Engineer: What stands out on this alpha/beta hydrolase from Actinoalloteichus is an exposed tryptophan with an arginine right beside it: a broad aromatic face next to a positive charge. Which sequences are we discussing?

Analyst: The target, which may be one domain of the full protein: MRDFGSETVRSGGPLVVEHGPPGGPAVLVLDPAGEANHGGLPGTWRSLAERVRVMWCRLPATEAGVESNAELLDELAEYGMPAYLVASGTATQDALLLGAVKWRLVRAVLLIEPDQEAADLDSPVPEGAVDRLVRELAARGVPTRIIRRDPAHSGDAVGAPLPLGHPEVVDQIITTMAELESAASELGGPGERPALTPQDWSRMRSGLADELRRVRRRRR

The starting binder, a 67-residue minibinder with two helices: DEERRRERARRRLDSWGRLLIILYEEEEEAIDDDDDDDEDEYYYAIETRDMFEFLFSLFLEMAAALA

The two are predicted to dock like this:
Amino acid sequence: MRDFGSETVRSGGPLVVEHGPPGGPAVLVLDPAGEANHGGLPGTWRSLAERVRVMWCRLPATEAGVESNAELLDELAEYGMPAYLVASGTATQDALLLGAVKWRLVRAVLLIEPDQEAADLDSPVPEGAVDRLVRELAARGVPTRIIRRDPAHSGDAVGAPLPLGHPEVVDQIITTMAELESAASELGGPGERPALTPQDWSRMRSGLADELRRVRRRRR
Amino acid sequence: DEERRRERARRRLDSWGRLLIILYEEEEEAIDDDDDDDEDEYYYAIETRDMFEFLFSLFLEMAAALA
Repeated sequence: MRDFGSETVRSGGPLVVEHGPPGGPAVLVLDPAGEANHGGLPGTWRSLAERVRVMWCRLPATEAGVESNAELLDELAEYGMPAYLVASGTATQDALLLGAVKWRLVRAVLLIEPDQEAADLDSPVPEGAVDRLVRELAARGVPTRIIRRDPAHSGDAVGAPLPLGHPEVVDQIITTMAELESAASELGGPGERPALTPQDWSRMRSGLADELRRVRRRRR
Repeated sequence: DEERRRERARRRLDSWGRLLIILYEEEEEAIDDDDDDDEDEYYYAIETRDMFEFLFSLFLEMAAALA
């Protein structure tokens, strides 16, 4: 009898896919859809990962346990910089909860199309829980940013969230982080050096655009 | 189906409960520190307790909704 559990373990590799420099800003990605494959990030993340340390959790929080994500944040705290939490799909509420439990280690929570979460939730979430978590986090200096698809691009996929590897999503993540890093650097003390300059963030966006042009050329 | 939805809800509630325990243990460790002169540790413990109370109240609402 085959053990699918054994095959899952071997095909899954590490729970966390990590890329990027250890000294850059850190991002923990909660990816219930499993877009990162066996040591690789989505191609649209390549430019960002040149300067940002990306830790990508490929399994749903309920299977991997949110405890292991809390341990990853503790590991990131050894670098002294709070991390960004990025989540989509069914991971939205887990990201907010994780951010609330570890708020001291979290710079911000970025939610990709969380409205689909409300429609797809199977958990016993009280009415208004997302809003209450967002407000409590904000009160402790942890803003939440919501990234939604442009309504002008609505179509048959309006009910489905954009994937974390979608170019519009990645561009919005870069833009949002750049804004938040700029705000944080205004509060920095003596001897504190910003990890990345505004020009570094701009180069990440240009690199994304270049990657998209390369992909488009190959399709010709 | 309905049975699969309830099982996912139970697992999610259990995950939230385990995170609450992490936060509770953090507050207990801050209180048990014998350094009586550290005001930062007192504020750390108070802030941790306040977040725990908020999340625990939310957890109880979630548990009631599952019933």

Those two target residues are W103 and R104. All structures and binding outcomes here are computed, read from how a structure prediction model rates the interface; none is measured. In the starting model, the binder's helix 2 covers W103 and R104 with Y44, E47, T48 and M51, while helix 1 runs along target residues E63, V66, E67, D94 and L97.

Engineer: Take binder residue E26, near the end of helix 1. True or false: E26W would boost the binder's predicted affinity for the target.

Analyst: False; predicted affinity goes down, and E26 stays. E26 forms a salt bridge with the target's K102, whereas W26 makes only slight contact with R104. The likely reason is the lost charge pairing in a positively charged corner.

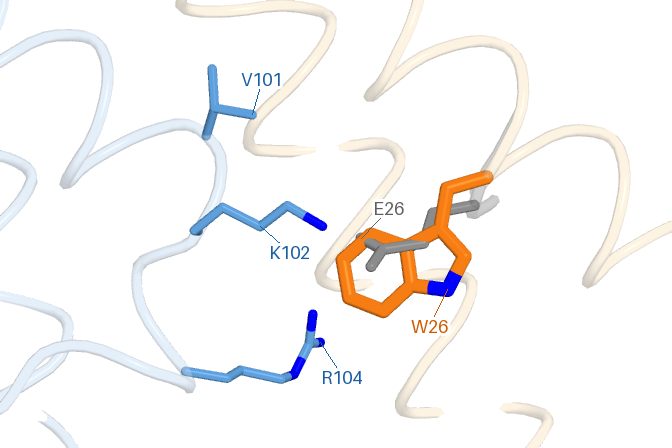
Close-up of E26W, old side chain gray and new one orange, with target residues V101, K102 and R104 in blue. The close-ups each come from a single predicted structure, whose polar contacts are dashed; the description keeps to bonds found in a majority of the models.

Engineer: Next, four mutations along helix 1: A9G/R12F/S15R/R18K. Would this variant hurt the binder's predicted grip on the target?

Analyst: No, it is predicted to improve it, and all four mutations become the baseline. R12 had a salt bridge with the target's D94; F12 instead packs against Q93, D94, L97 and V125. S15 did little, but R15 reaches the backbone of A61, pairs with D94 and lies against T62, E63 and V66. K18 still packs on E67 but without the earlier salt bridge, and G9 barely meets P124. The new contacts at 12 and 15 plausibly help, though the four changes can't be separated.

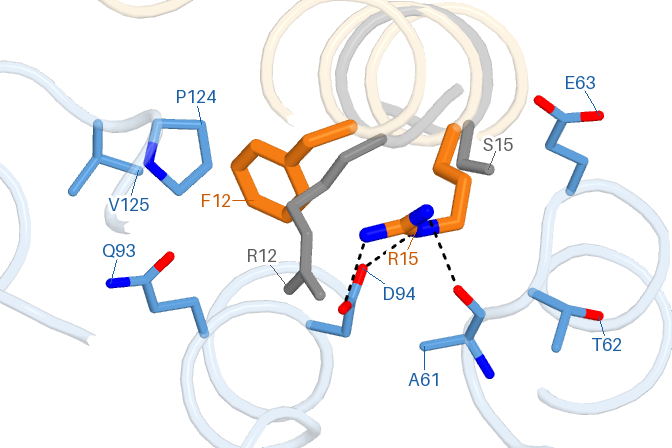
Close-up of R12F and S15R, with target residues A61, T62, E63, Q93, D94, P124 and V125.

Engineer: Now R11K/L19D/Y44S/E47Q, two mutations on each helix. Would you expect it to loosen this binder's hold on the target?

Analyst: Yes, the hold is predicted to loosen, so the baseline stands. L19 packs on the target's V66, L97 and L98; D19 keeps only V66 and sits near E67, another negative charge. K11 loses R11's salt bridge with E63, and Q47 loses E47's with R104. S44 still hydrogen-bonds R104 but lacks the tyrosine's packing. An acid in a greasy patch beside E67 is a plausible culprit, but the whole pose shifts and the blame is shared.

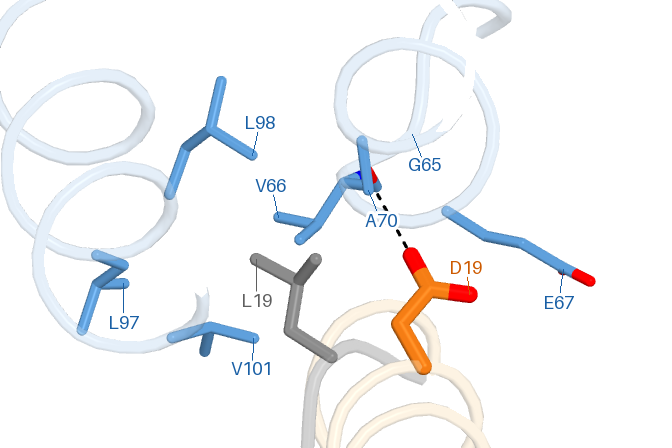
Close-up of L19D, with target residues G65, V66, E67, A70, L97, L98 and V101.

Engineer: R5 is near the start of helix 1. Is it correct to say that the R5W candidate outperforms the baseline in predicted binding?

Analyst: Incorrect; predicted performance is on par, and R5 is kept. R5 only grazes the target's L121 and D122, while W5 packs on L121 and P124. The added contact looks real in the model, yet it brings no predicted gain; perhaps this edge of the site matters little.

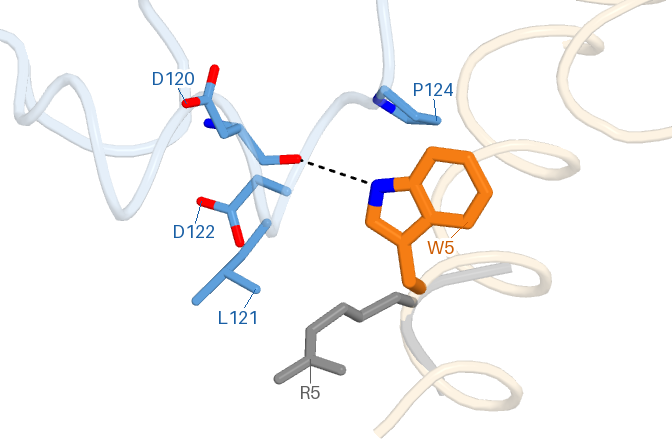
Close-up of R5W, with target residues L121, D122, P124 and D120.

Engineer: Over to helix 2, where M62 lies against the target's proline-containing loop. Verdict on M62V?

Analyst: Beneficial, by prediction, and V62 joins the baseline. M62 packs on P124, V125 and P126; the smaller V62 keeps only P126. Nearby, the binder's L58 trades contact with R132 for contact with A129. Fewer contacts with a better prediction is not something the contact pattern explains.

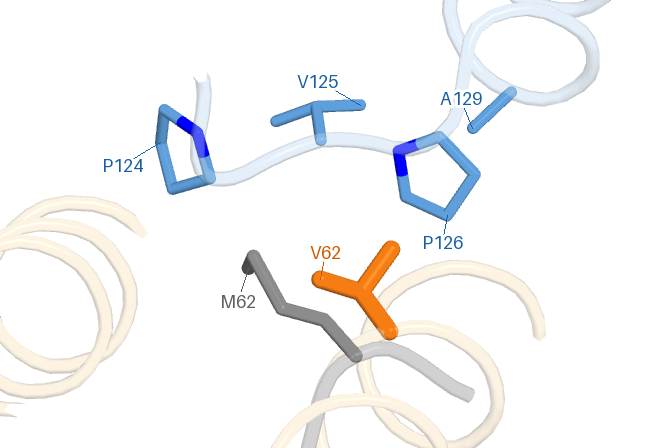
Close-up of M62V, with target residues P124, V125, P126 and A129.

Engineer: Consider R10E/F12Y/W16F/T48E. Does it give the target a stronger predicted partner than the baseline?

Analyst: No, a weaker one is predicted, so none of the four is kept. Y12 loses F12's contact with the target's D94 but holds its other neighbors, and F16 still packs on L97. E48 swaps T48's hydrogen bond to R104 for a salt bridge and adds packing on W103. Position 10 touches nothing either way. R15 also loses its bond to the backbone of A61. The contacts don't single out a cause.

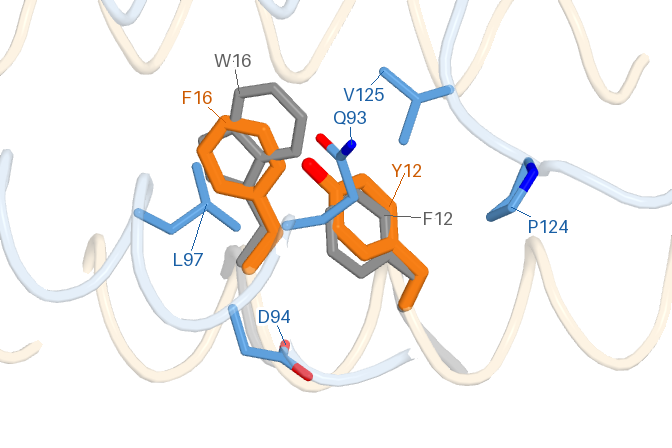
Close-up of F12Y and W16F, with target residues Q93, D94, L97, P124 and V125.

Engineer: D14 on helix 1 makes no steady contact with the target. True or false: D14R would boost predicted affinity.

Analyst: False; predicted affinity stays level, and D14 remains in the baseline. R14 does form a salt bridge with the target's E63, and the binder's K18 gains one with E67. Opposite charges suit this acidic stretch, but a pairing at the surface may repay little, since both partners give up water to form it.

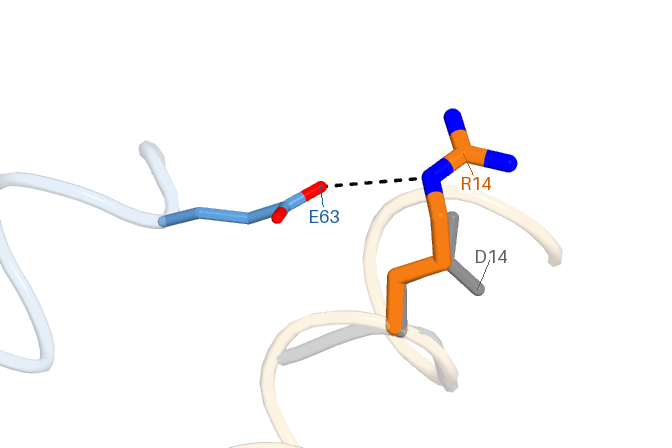
Close-up of D14R, with target residue E63.

Engineer: Then G9Y/D14R/R15V/V62F. Would this variant hurt the binder's predicted grip?

Analyst: Yes, binding is predicted to weaken, and the baseline is unchanged. R14 again pairs with the target's E63, but V15 can offer neither R15's salt bridge with D94 nor its hydrogen bond to the backbone of A61. F62 moves from P126 to A129, and Y9 gains almost nothing at P124. Losing the charge at 15 is a reasonable suspect, though not an isolated one.

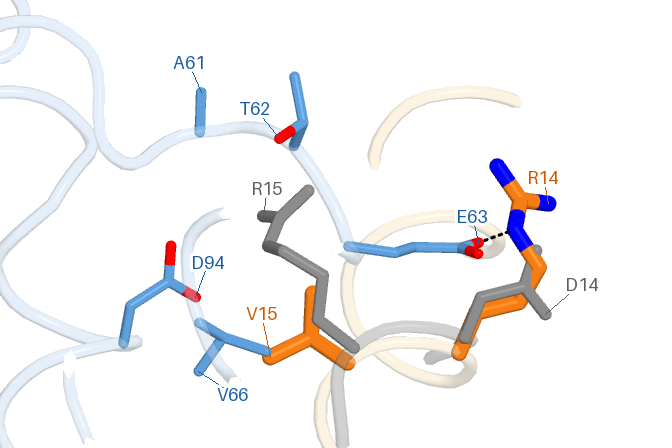
Close-up of R15V and D14R, with target residues A61, T62, E63, V66 and D94.

Engineer: E47 on helix 2 faces the distinctive arginine. Would you expect E47N to loosen the hold on the target?

Analyst: No, the predicted hold is unchanged, and E47 is retained. E47 has a salt bridge with the target's R104, which N47 loses. The hydrogen bond from the binder's backbone to R140 survives, as it doesn't depend on the side chain. R104 also keeps other binder partners, which may cushion the loss.

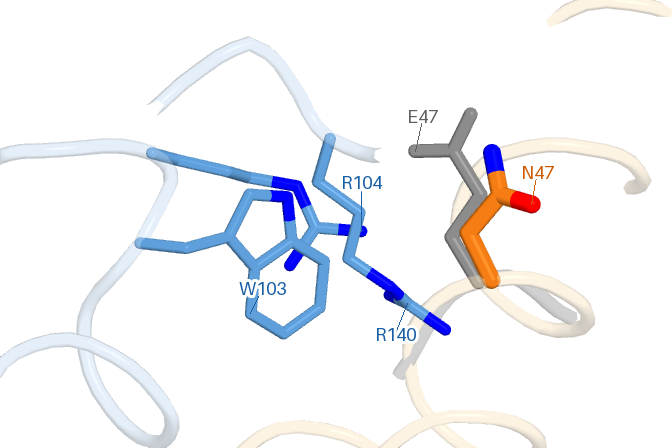
Close-up of E47N, with target residues W103, R104 and R140.

Engineer: Is it correct to say that R8Q, on helix 1, outperforms the baseline in predicted binding?

Analyst: Incorrect; the two are predicted to be on par, so R8 stays. R8 packs on the target's D122 and pairs with its charge, while Q8 has no steady contact. This salt bridge seems to contribute little, perhaps because it is exposed to water.

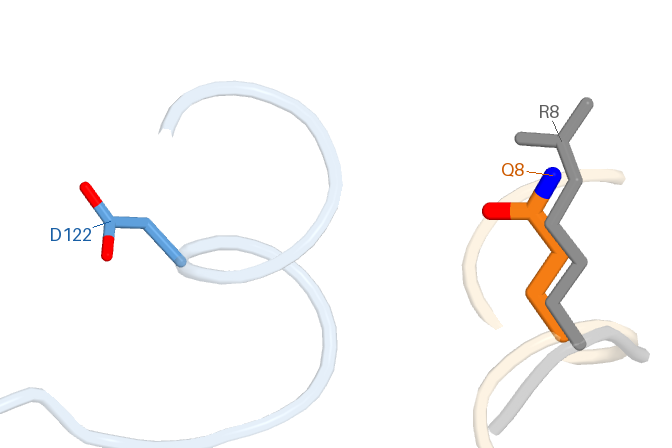
Close-up of R8Q, with target residue D122.

Engineer: W16 sits mid-helix against the target's L97. Verdict on W16L?

Analyst: Detrimental, by prediction; W16 is kept. L16 still packs on L97, but it is a smaller side chain without the aromatic surface. Around it, the binder's F12 loses Q93 and D94, and R15 loses its bond to the backbone of A61. As this is a single mutation, the predicted loss belongs to it, and the likely reason is that leucine fills less space.

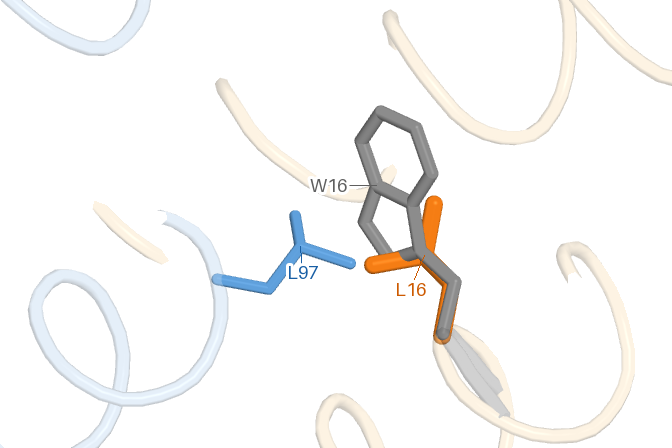
Close-up of W16L, with target residue L97.

Engineer: How about D14R/A65M, one mutation on each helix? Does it make a stronger predicted partner than the baseline?

Analyst: No, an equivalent one is predicted, and neither mutation is adopted. R14 packs on and pairs with the target's E63, while M65 packs on P126, which A65 barely reached. The extra greasy contact brings no visible gain here.

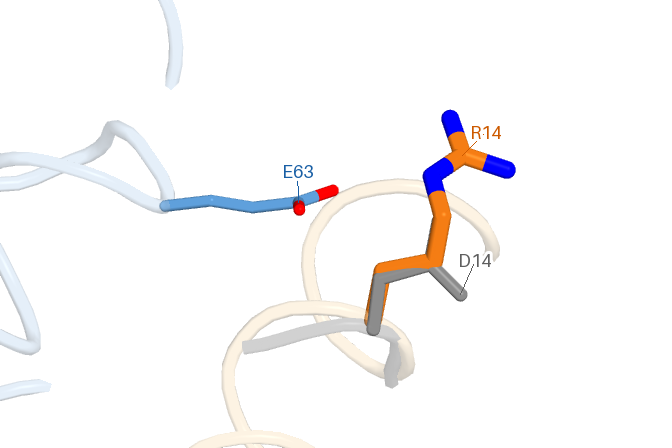
Close-up of D14R, with target residue E63.

Engineer: D14R/E27L pairs the same arginine with a change near the end of helix 1. True or false: it would boost predicted affinity.

Analyst: True; predicted affinity goes up, and both mutations enter the baseline. R14 has its salt bridge with the target's E63, and the binder's K18 gains one with E67. Neither E27 nor L27 steadily touches the target. D14R alone was level, so the gain may involve L27, but E27L hasn't been tried alone and the contacts don't show how it would help.

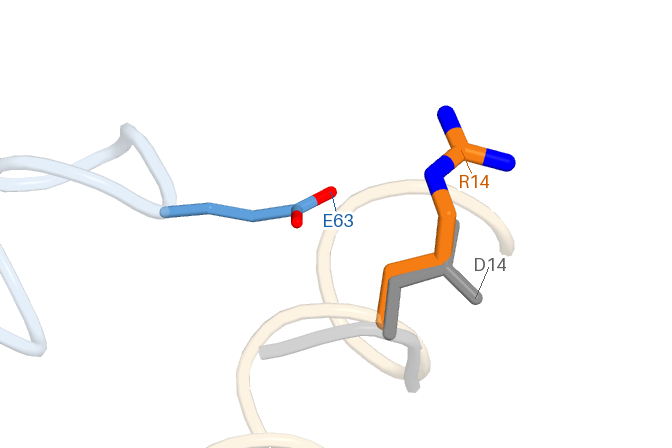
Close-up of D14R, with target residue E63.

Engineer: Back to position 62, now a valine. Would V62S hurt the predicted grip?

Analyst: No, binding is predicted to hold steady, and V62 stays. V62 packs on the target's P126; S62 only skims P124, V125 and P126. The binder's L66 picks up P124, which may offset the loss.

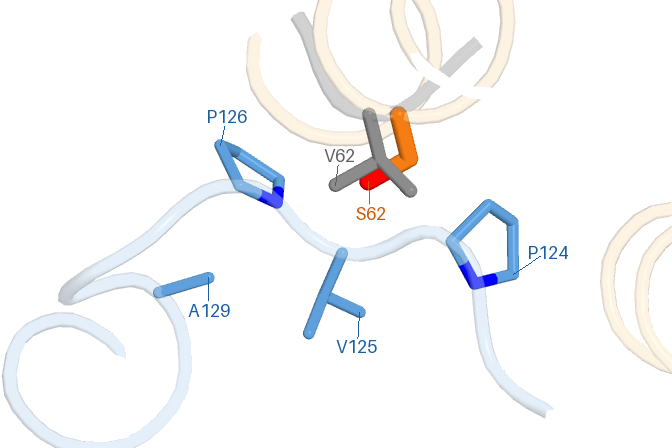
Close-up of V62S, with target residues P124, V125, P126 and A129.

Engineer: Would you expect L19I/E26V, both on helix 1, to loosen the hold?

Analyst: Yes, it is predicted to loosen, so L19 and E26 remain. I19 keeps the target's V66, L97 and V101 but drops L98. E26, which pairs with R104 in this baseline, becomes V26, which barely meets K102. Losing a negative charge beside two positive residues is the plainer inference, though the pair was only tried together.

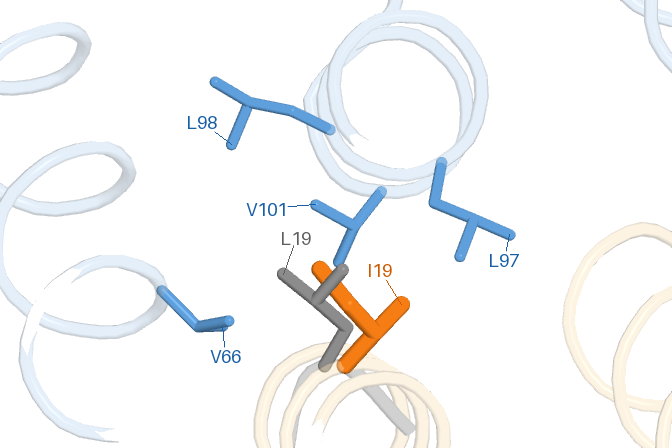
Close-up of L19I, with target residues V66, L97, L98 and V101.

Engineer: Is it correct to say that R8P/K18R/L55Y/E61T outperforms the baseline in predicted binding?

Analyst: Incorrect; it is predicted to underperform, and the baseline holds. K18 pairs with both E63 and E67 on the target, while R18 pairs only with E67. T61 loses E61's salt bridge with R132. Y55 actually gains L97 and V101 beside A100, and P8 touches nothing. Proline also tends to disrupt helices, but no one change can be blamed.

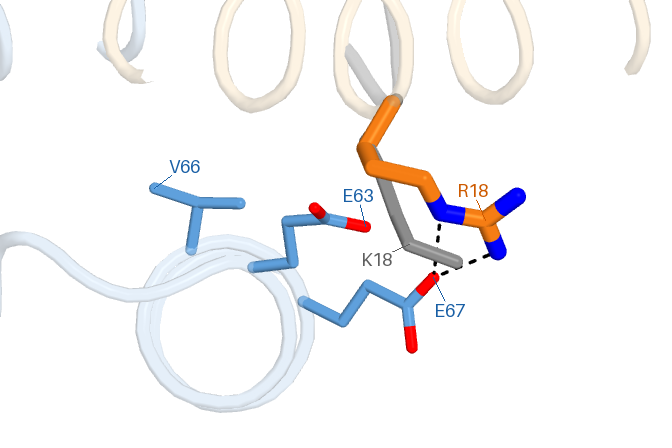
Close-up of K18R, with target residues E63, V66 and E67.

Engineer: Consider R15E/L19F on helix 1. Verdict?

Analyst: Strongly detrimental, by prediction, so R15 and L19 stay. E15 merely brushes the target's V66, losing R15's salt bridge with D94 and its hold on A61 and T62. F19 keeps all of L19's neighbors. The likelier problem is a negative charge placed among the target's acids, though F19 can't be cleared.

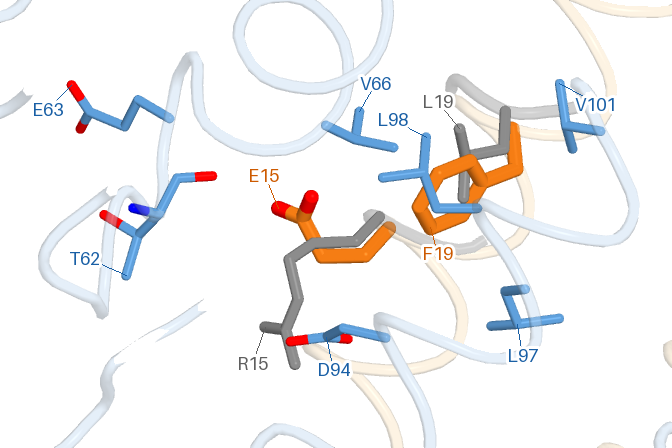
Close-up of R15E and L19F, with target residues T62, E63, V66, D94, L97, L98 and V101.

Engineer: And E47D, which keeps the charge but shortens the side chain. Does it give a stronger predicted partner?

Analyst: No, an equivalent one, so E47 stays. D47 loses the salt bridge with the target's R104, probably because it is shorter, yet keeps the backbone hydrogen bond to R140. That matches the level result for E47N.

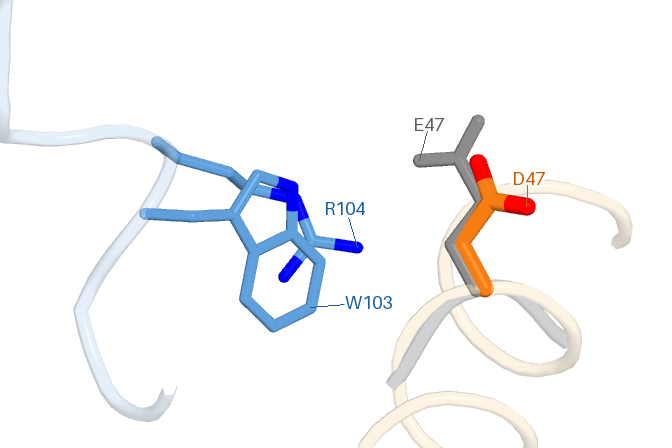
Close-up of E47D, with target residues W103 and R104.

Engineer: Which design is best overall, then?

Analyst: The baseline that includes D14R/E27L. It carries A9G, R12F, D14R, S15R, R18K, E27L and M62V, and is predicted to bind far better than the start: DEERRRERGRRFLRRWGKLLIILYEELEEAIDDDDDDDEDEYYYAIETRDMFEFLFSLFLEVAAALA

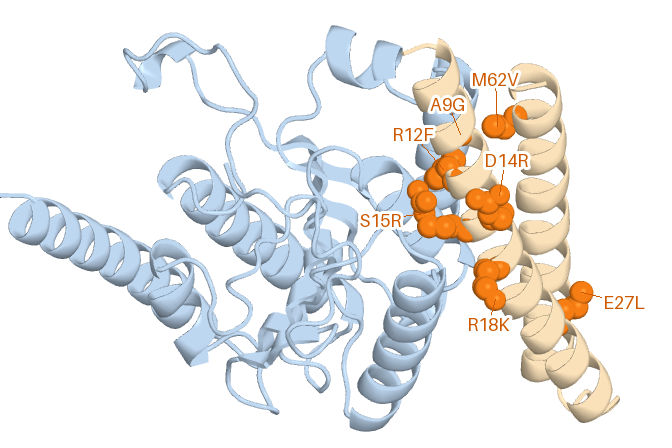
The whole final complex, target pale blue and binder pale orange, with side chains that differ from the start as orange spheres.

Engineer: So what does this target want from a binder?

Analyst: The predictions favor a helix 1 that is greasy in the middle and positive toward the target's acids. At 16, tryptophan against L97 has the clearest support, since leucine alone was predicted worse. Phenylalanine at 12 and leucine at 19 suit the same greasy strip; their replacements did worse, but always in company. Arginine at 15 answers D94, and both valine and glutamate there appeared in weaker candidates. Lysine at 18 suits E63 and E67. Arginine at 14 is acceptable, with a gain seen only alongside E27L.

Near K102 and R104, keep glutamate at 26: tryptophan alone was predicted worse. On helix 2, Y44, T48, M51 and F54 cover W103, R104 and their surroundings, but no single mutation tests them. Position 47 tolerates asparagine or aspartate, and 62 favors valine over methionine while accepting serine. Positions 5 and 8 tolerated the single changes tried.

What to avoid is acid facing E63, E67 or D94, and giving up the bulk at 16. Extra contacts alone are a poor guide: R5W added packing without a predicted gain, and M62V lost some yet came out ahead.